Designing an antibody Fv against bacterial ribosomal protein bL17

The starting design is an antibody Fv modelled against bL17, a protein of the bacterial large ribosomal subunit.

Target: MRHKSSKLGFGKSAAYRKALMRELAASLVLHEKIETTVTKAKALRPYAERLVTLAKVDSVAARRKADRSIARKPALKKLFEVIGPKYKNRPGGYLRIRKTGQRAGDSGEQAIISFV

Starting design: VH: QVQLVQSGAEVKKPGASVKVSCKASGYIFVALDIHWVRQAPGQGLEWMGYIGPLDGKTNYHQNFKDRVTMTRDTSISTAYMELSRLRSDDTAVYYCARGFDTDPDSGAMGPWGQGTTVTVSS VL: DIVMSQSPSSLSASVGDRVTITCKSSQSLYDSDKGIKRLAWYQQKPGKSPKLLIYWASKRASGVPDRFSGSGSGTDFTLTISSLQPEDFATYYCQQDYDTVTFGQGTKLEIK

A model of the two together, with the target as the first chain:
């Protein structure tokens, strides 16, 4: 019978992973540029791009829908009041991923995800 | 630059408590666990446990579970480790260390804080 | 706890030497669900924090020189330094994360 190893990554629920994505999206909107693993950046890009598209039209319904997918009220506010208007006339591709070169030996493969 | 900066050295008497802080910067604090590891003078590394900053859940080594409390304040990206009922054999350097950022997750650790010396003497 | 035994406890070597340090666990460290070996190697210099060298038994952390390599499976693991440099004189620890976390007792590498 396999014993449980380190708690990192094991047993993490779908709810936990959703909460983490909500926080990553909030951090990206608030700072407009974040650094994380290549895998997390690739997952975050389509997730966050859907939020930008939603935020192009500011309504009570759109804010309620986006609120389920982005943490923190200041991030939600910035998404609709700054980010959405900034990209209103762009048909998509609001985010880019750039793999960073060598970092200190403290991380696996890293990338910067940022707004274009 | 990912950095973990710990609070300063402490001198305590047996029976007291100590609370060490670990301020993180340069990454998304809630995304990765914080481990605590200690090292007695001239000895090896001893794992004490970790905290997940997103949900605040902890996993303590059995040797410490009744004396250690790990907490965090996400508003200032800071983790804390409190050890109560101190004994002279708790004299050590206490490190915080971030979980190594990989997929799949690893229980390896890096970067590490600079360490906090806790001296327990009567 | 999984016991981690390192050998040797200390050794002396010269710049340019090939050095091998071994680590033996009291049970297998292979995580079949993830397909990884849950073994890491750290370097620690006096008065400094540990630095991760190797994770998953053989994967070099970013920025670690390629003279460091890890190998092994099951319960038997090695760290090899192919051509020792002056900055490599330190204490080395192995670490498992298969069931909680434990470290080996360390191997002190000294200049001859």
């Amino acid at each position: 019978m396999r014993h449980k190893s380190s708690k990192l990554g094991f047993g993490k629920s779908a709810a936990y992973r959703k909460a983490l994505m909500r926080e990553l999206a909030a951090s990206l909107v608030l700072h407009e540029k974040i650094e994380t693993t290549v895998t997390k950046a690739k997952a975050l890009r389509p997730y966050a791009e859907r939020l930008v598209t939603l935020a192009k039209v500011d309504s009570v319904a759109a804010r309620r829908k986006a609120d389920r997918s982005i943490a923190r009220k200041p991030a939600l506010k910035k998404l609709f009041e700054v980010i959405g208007p900034k990209y209103k006339n762009r048909p998509g591709g609001y985010l880019r991923i750039r793999k960073t070169g060598q970092r200190a030996g403290d991380s696996g493969e890293q990338a910067i995800i940022s707004f274009v | 630059q990912v950095q973990l900066v710990q609070s300063g050295a402490e001198v305590k008497k047996p029976g007291a408590s100590v609370k060490v802080s670990c301020k993180a910067s340069g990454y998304i604090f809630v995304a990765l666990d914080i481990h605590w590891v200690r090292q007695a003078p001239g000895q090896g590394l001893e794992w004490m446990g970790y905290i997940g900053p997103l949900d605040g859940k902890t996993n303590y080594h059995q040797n410490f579970k009744d004396r250690v409390t790990m907490t965090r304040d996400t508003s200032i990206s800071t983790a804390y480790m409190e050890l109560s009922r101190l004994r002279s054999d708790d004299t050590a350097v206490y490190y915080c260390a971030r979980g190594f950022d990989t997929d799949p997750d690893s229980g390896a650790m890096g970067p590490w804080g600079q360490g906090t010396t806790v001296t327990v003497s009567s | 706890d999984i016991v981690m035994s390192q050998s040797p406890s200390s050794l002396s070597a010269s710049v340019g030497d090939r050095v091998t340090i071994t680590c033996k666990s009291s049970q297998s460290l292979y995580d079949s669900d993830k397909g990884i070996k849950r073994l890491a190697w750290y370097q620690q210099k006096p008065g400094k924090s540990p630095k991760l060298l190797i994770y998953w038994a053989s994967k070099r952390a970013s920025g670690v020189p390629d003279r460091f390599s890890g190998s092994g499976s099951g319960t038997d693991f090695t760290l090899t330094i192919s051509s020792l440099q002056p900055e490599d004189f330190a204490t080395y620890y192995c670490q498992q994360d298969y069931d909680t976390v434990t470290f080996g007792q360390g191997t002190k590498l000294e200049i001859k």

HC and LC mark the binder's heavy and light chains, each numbered sequentially; residues without a chain label are the target's. HC I28, HC V30 and HC L54 lie along the helix bearing Y16 to S27. CDR-H3 meets T37, T39, K40 and the loop around D106, while the light chain reaches S5, R103 and G105. All structures and binding outcomes here are computed predictions, untested by experiment. Each round mutates the template, the best design so far.

Problem 1. HC D55 rests against Y16. HC D101 touches T37, salt-bridges K40, and hydrogen-bonds to Q110 and, backbone to backbone, G108. In what direction, if any, would HC D55F with HC D101N move predicted binding?

Solution. It stays about level, and the template stands. The phenylalanine adds contact with A19, while the asparagine only grazes the target. The salt bridge may be dispensable, or the changes may offset each other.

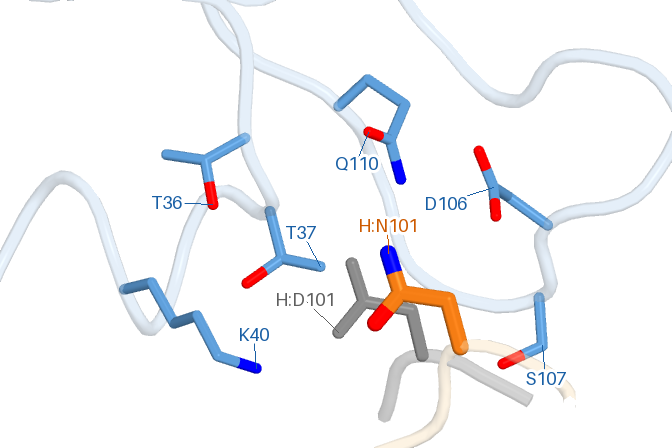
HC D101N near T37, K40 and Q110, with the old side chain gray, the new one orange and target residues blue. Dashes in these pictures mark polar contacts in a single prediction; a bond that most other predictions lack is treated as absent in the text.

Problem 2. HC A31 brushes L20, and HC P104 has no lasting contact. Do HC A31H and HC P104E hurt predicted binding?

Solution. Yes, severely. The variant cannot be placed reliably, so contacts offer no explanation. A rigid histidine ring might crowd the helix.

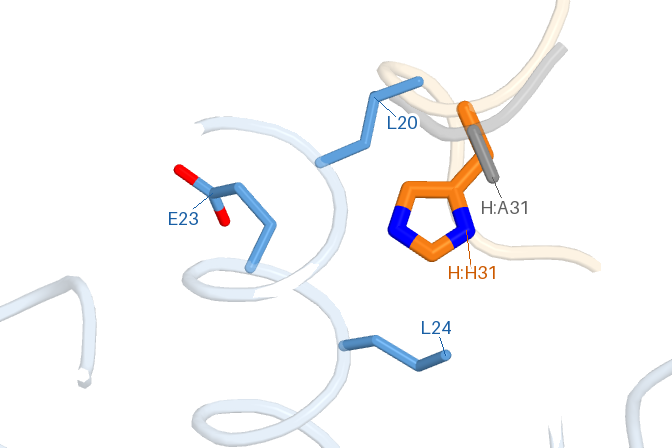
HC A31H near L20, E23 and L24.

Problem 3. HC D101 pairs with K40, HC T102 grazes T37 and G108, and LC R38 grazes S6 and F10. Say whether the HC D101Q, HC T102H, LC R38I variant gains or loses predicted affinity.

Solution. It loses heavily, with no dependable binding position. Enlarging adjacent CDR-H3 residues may spoil the fit near T37.

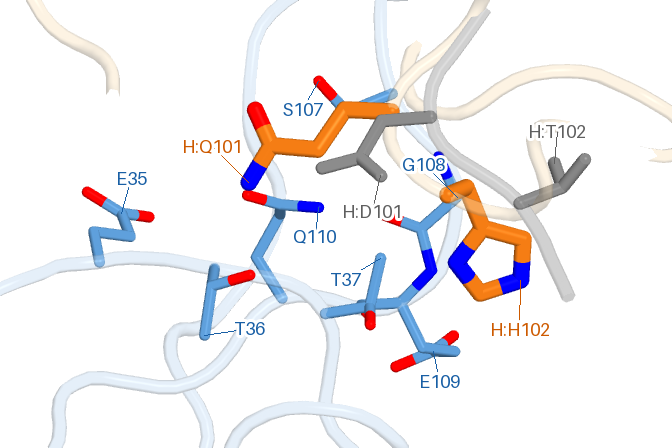
HC D101Q and HC T102H, laid onto the earlier design's pose, near T37, G108 and Q110.

Problem 4. HC F100 lies against D106, S107 and G108, and HC D101 engages K40 and Q110. Which way, if any, would HC F100N with HC D101S move predicted binding?

Solution. Far downward, and the pose becomes uncertain. The smaller side chains probably cover the target loop poorly, though neither can be blamed alone.

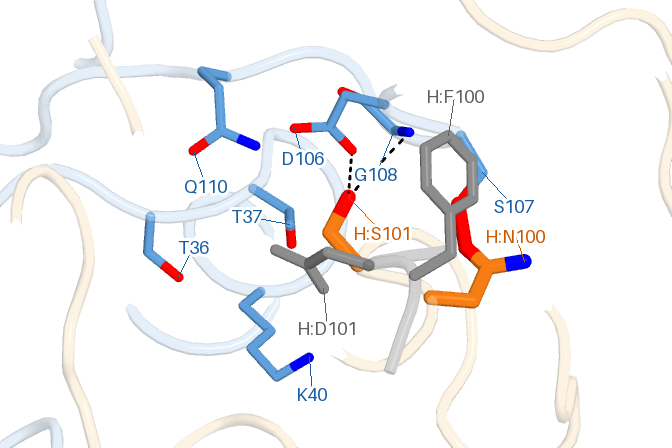
HC D101S and HC F100N near K40, D106, S107 and G108.

Problem 5. HC D55 touches Y16, HC G107 skims L8, and LC Y98 touches S5. Do HC D55N, HC G107Y and LC Y98D hurt predicted binding?

Solution. No, it is essentially unchanged, and the template stays. The asparagine keeps Y16, and HC Y107 and HC W47 settle against L8. LC D98 only skims the target, and LC S62 loses its backbone bond to G105. Gains and losses plausibly cancel.

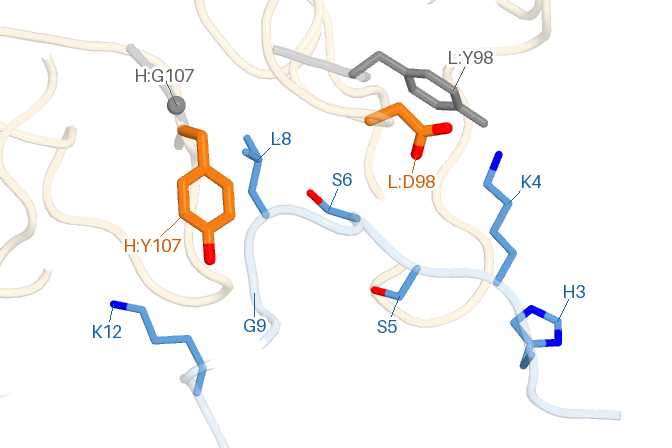
LC Y98D and HC G107Y near S5, S6 and L8.

Problem 6. HC D101 pairs with K40, HC P111 rests on D106, and LC Y98 on S5. Does the HC D101Y, HC P111H, LC Y98N variant gain or lose predicted affinity?

Solution. It loses a great deal, and no trustworthy complex emerges. The bulkier CDR-H3 rings may not fit beside the D106 loop.

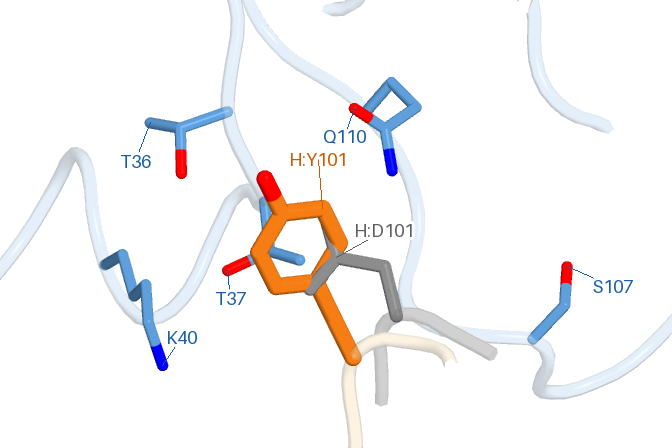
HC D101Y near T36, T37 and K40.

Problem 7. HC Y50 lightly touches L8, and HC S106 has no stable partner. In what direction, if any, would HC Y50E with HC S106I move predicted binding?

Solution. Sharply downward, leaving no reliable contacts to inspect. Placing a charge beside hydrophobic L8 is one possible cause.

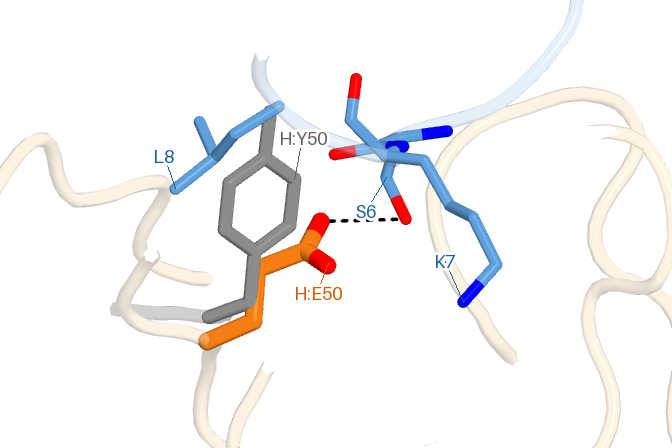
HC Y50E near S6, K7 and L8.

Problem 8. HC A31 brushes L20, and LC T100 has no lasting contact. Do HC A31E and LC T100G hurt predicted binding?

Solution. No, they help, and both enter the template. The glutamate lies against L20, hydrogen-bonds to T36 and salt-bridges K40. The glycine skims L8, and LC D33 gains a hydrogen bond to S5. Unlike histidine, glutamate offers a flexible stem and an acidic tip, which probably suits this site, although its effect is not isolated.

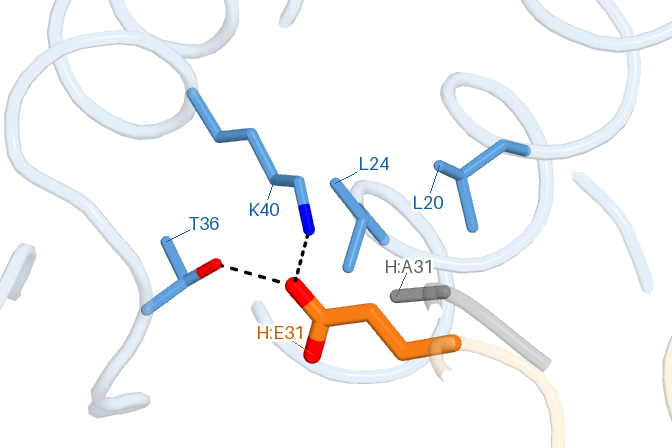
HC A31E near L20, T36 and K40.

Problem 9. In this template, the LC D97 backbone hydrogen-bonds to S6, and LC Y98 bonds along K4 to K7. Say whether the LC D97Y, LC Y98L variant gains or loses predicted affinity.

Solution. Neither, to any clear degree, so the template stands. LC Y97 meets F10, while LC L98 disengages. HC R98 trades its hydrogen bond to D106 for a salt bridge. The new contacts may compensate for the lost ones.

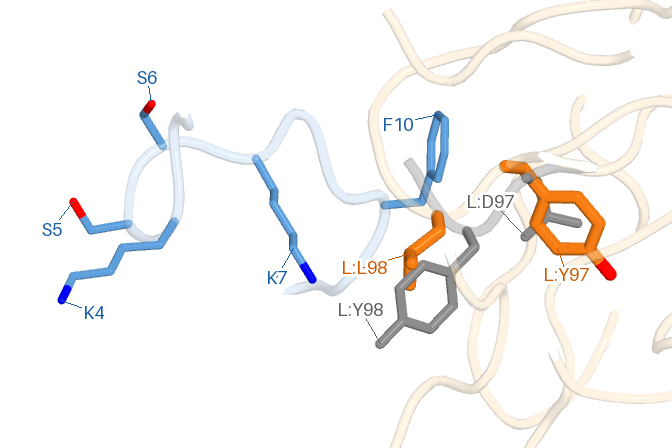
LC Y98L and LC D97Y near K4 to K7 and F10.

Problem 10. HC L32 grazes K40, while HC D101 salt-bridges it and contacts S107 and G108. Which way, if any, would HC L32P with HC D101K move predicted binding?

Solution. Far downward. The proline makes no lasting contact, the lysine merely brushes A104, and HC D33 loses its salt bridge to K12. K40 may repel the lysine, and proline may distort CDR-H1.

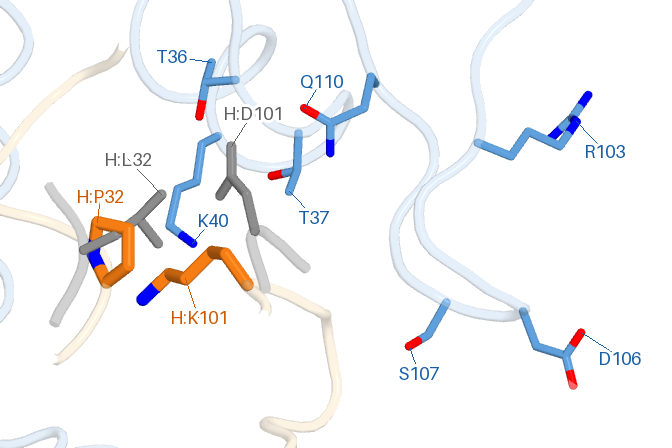
HC D101K and HC L32P near T37, K40 and D106.

Problem 11. HC D101 contacts K40, S107 and G108, and LC Y98 lies along K4 to K7. Do HC D101H and LC Y98L hurt predicted binding?

Solution. No, they help, and both are carried forward. The histidine nestles against T36, T37 and S107, hydrogen-bonds to K40, and makes backbone bonds with D106 and G108. The leucine retains S5 and the backbone bond to K7, and LC D99 gains a salt bridge to K7. A compact polar ring seems to fill the HC 101 site well, though the leucine may contribute.

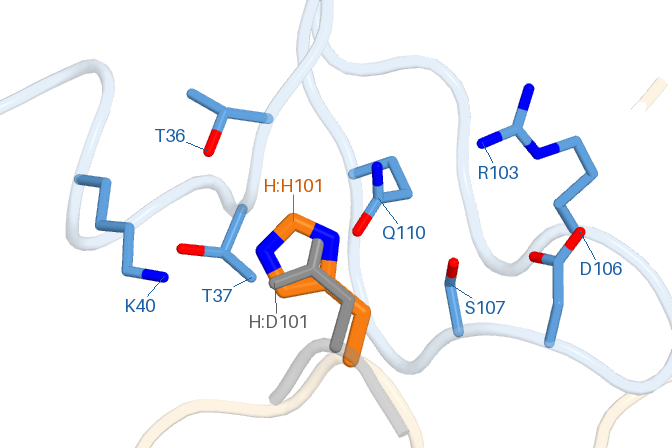
HC D101H near T36, T37, K40 and S107.

Problem 12. HC G99 has no stable partner, and HC H101 sits against T36, T37 and S107. Does the HC G99R, HC H101D variant gain or lose predicted affinity?

Solution. It loses affinity. The arginine finds no partner. Aspartate restores the K40 salt bridge but gives up T36 and T37, and HC D103 also loses T37. Covering these threonines may matter more than the extra charge pair.

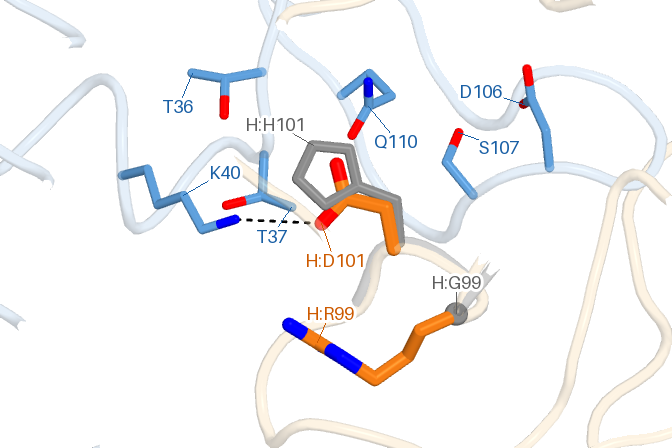
HC H101D and HC G99R near T36, T37 and K40.

Problem 13. HC H101 covers T36 and T37, and LC Y30 skims K4. In what direction, if any, would HC H101D with LC Y30L move predicted binding?

Solution. Downward. The leucine skims K4 much as tyrosine does, while aspartate again pairs with K40 and leaves the threonines, making it the likelier cause.

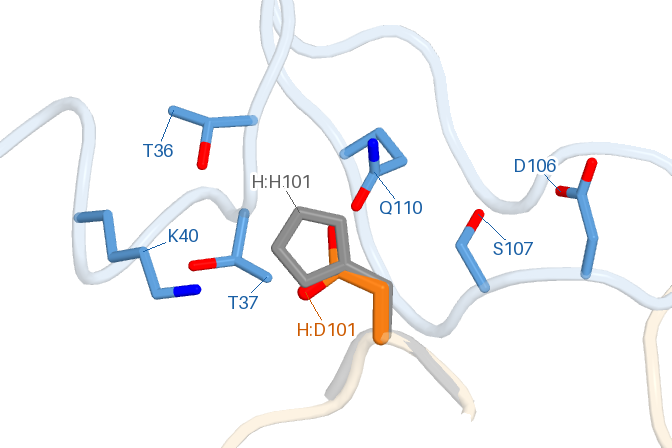
HC H101D near T36, T37 and K40.

Problem 14. HC Y50 touches L8 and bonds to its backbone, HC N59 grazes L8, and LC S32 bonds to the K4 backbone. Do HC Y50M, HC N59W and LC S32L hurt predicted binding?

Solution. No, it is about the same, and the template remains. The methionine and leucine lose those contacts, but the tryptophan spreads over K7 and L8, perhaps making up the difference.

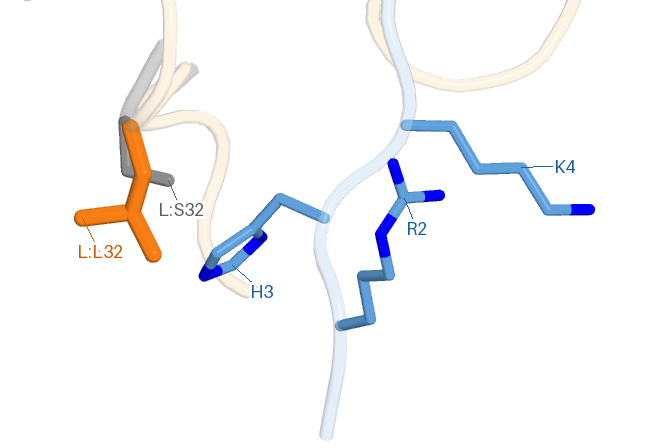
LC S32L near R2, H3 and K4.

Problem 15. HC L54 rests on Y16, A19 and L20, and LC D99 salt-bridges K7. Say whether the HC L54F, LC D99W variant gains or loses predicted affinity.

Solution. It loses heavily. The phenylalanine exchanges L20 for E23, the tryptophan finds no partner, and HC H101 loses its bond to K40. Poorer hydrophobic fit and the missing charge pair could both matter.

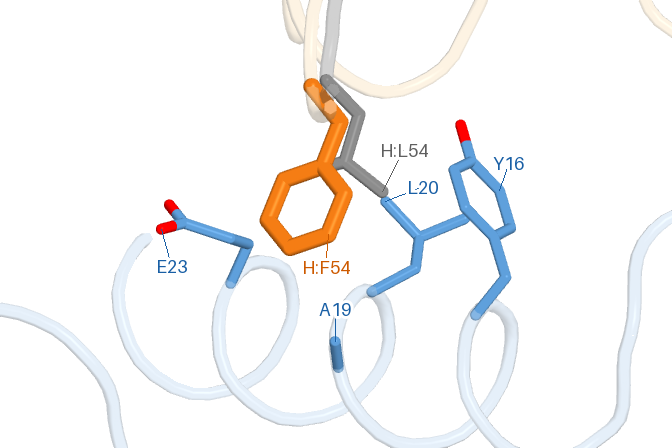
HC L54F near Y16, A19, L20 and E23.

Problem 16. HC H101 covers T36 and T37, LC Y30 skims K4, and LC S32 bonds to K4. Which way, if any, would HC H101D, LC Y30L and LC S32K move predicted binding?

Solution. Downward. The aspartate engages K40 and Q110 but not the threonines, and both light-chain positions release K4. Losing the histidine ring is again a likely factor.

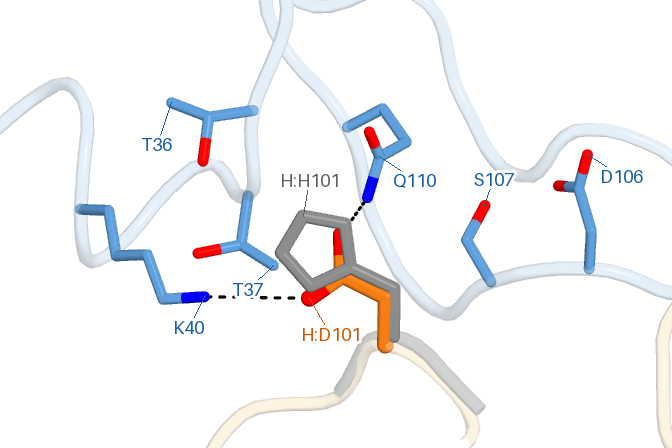
HC H101D near T37, K40 and Q110.

Problem 17. HC G52 has no lasting contact, HC P104 touches F10, and LC D97 bonds to S6 and touches L8. Do HC G52V, HC P104E and LC D97Y hurt predicted binding?

Solution. No, they help, and all are kept. The valine fits against K12 and Y16, the glutamate has no stable partner, and the tyrosine brushes F10. HC D103 gains a hydrogen bond to T39, while HC H101 loses its bond to K40. Valine filling a gap is a plausible but unisolated cause. Tolerance of HC P104E here also casts suspicion on HC A31H in round 2.

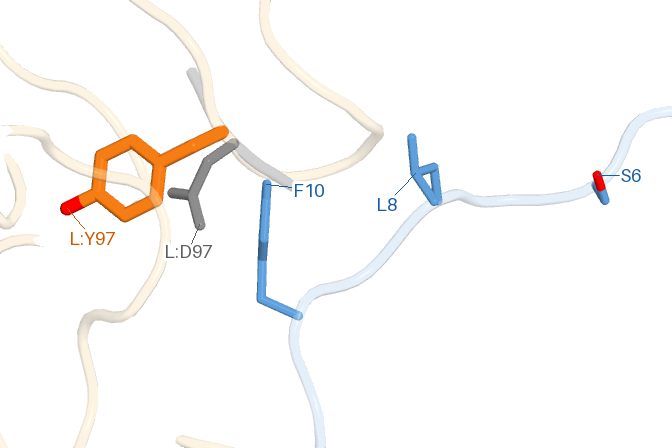
LC D97Y near S6, L8 and F10.

This last template is the best design, with far better predicted binding than the start. It carries HC A31E, HC G52V, HC D101H, HC P104E, LC D97Y, LC Y98L and LC T100G.

Final design: VH: QVQLVQSGAEVKKPGASVKVSCKASGYIFVELDIHWVRQAPGQGLEWMGYIVPLDGKTNYHQNFKDRVTMTRDTSISTAYMELSRLRSDDTAVYYCARGFHTDEDSGAMGPWGQGTTVTVSS VL: DIVMSQSPSSLSASVGDRVTITCKSSQSLYDSDKGIKRLAWYQQKPGKSPKLLIYWASKRASGVPDRFSGSGSGTDFTLTISSLQPEDFATYYCQQYLDGVTFGQGTKLEIK

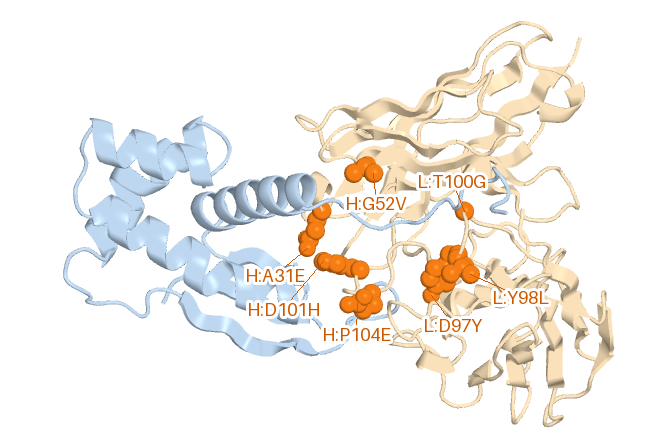
The final complex, with the target pale blue, the binder pale orange and side chains that differ from the start as orange spheres.

The predictions favor aliphatic side chains at HC 28, 30, 52 and 54 along the target helix, and acids facing its lysines: HC E31 at K40, HC D33 at K12 and LC D99 near K7. In CDR-H3 they favor histidine over aspartate at HC 101, against T36 and T37, with HC D103 bonding to T37 and T39 and aromatic HC F100 on the D106 loop. HC R98, HC P111 and LC S62 also hold that loop, while HC W47, HC Y50 and the LC G100 backbone meet L8 to F10.

They argue against glutamine, serine, tyrosine or lysine at HC 101, histidine at HC 31, proline at HC 32, glutamate at HC 50, asparagine at HC 100, and large aromatics at HC 54 or LC 99. Each of these appears only alongside other mutations, so the individual warnings remain inferences.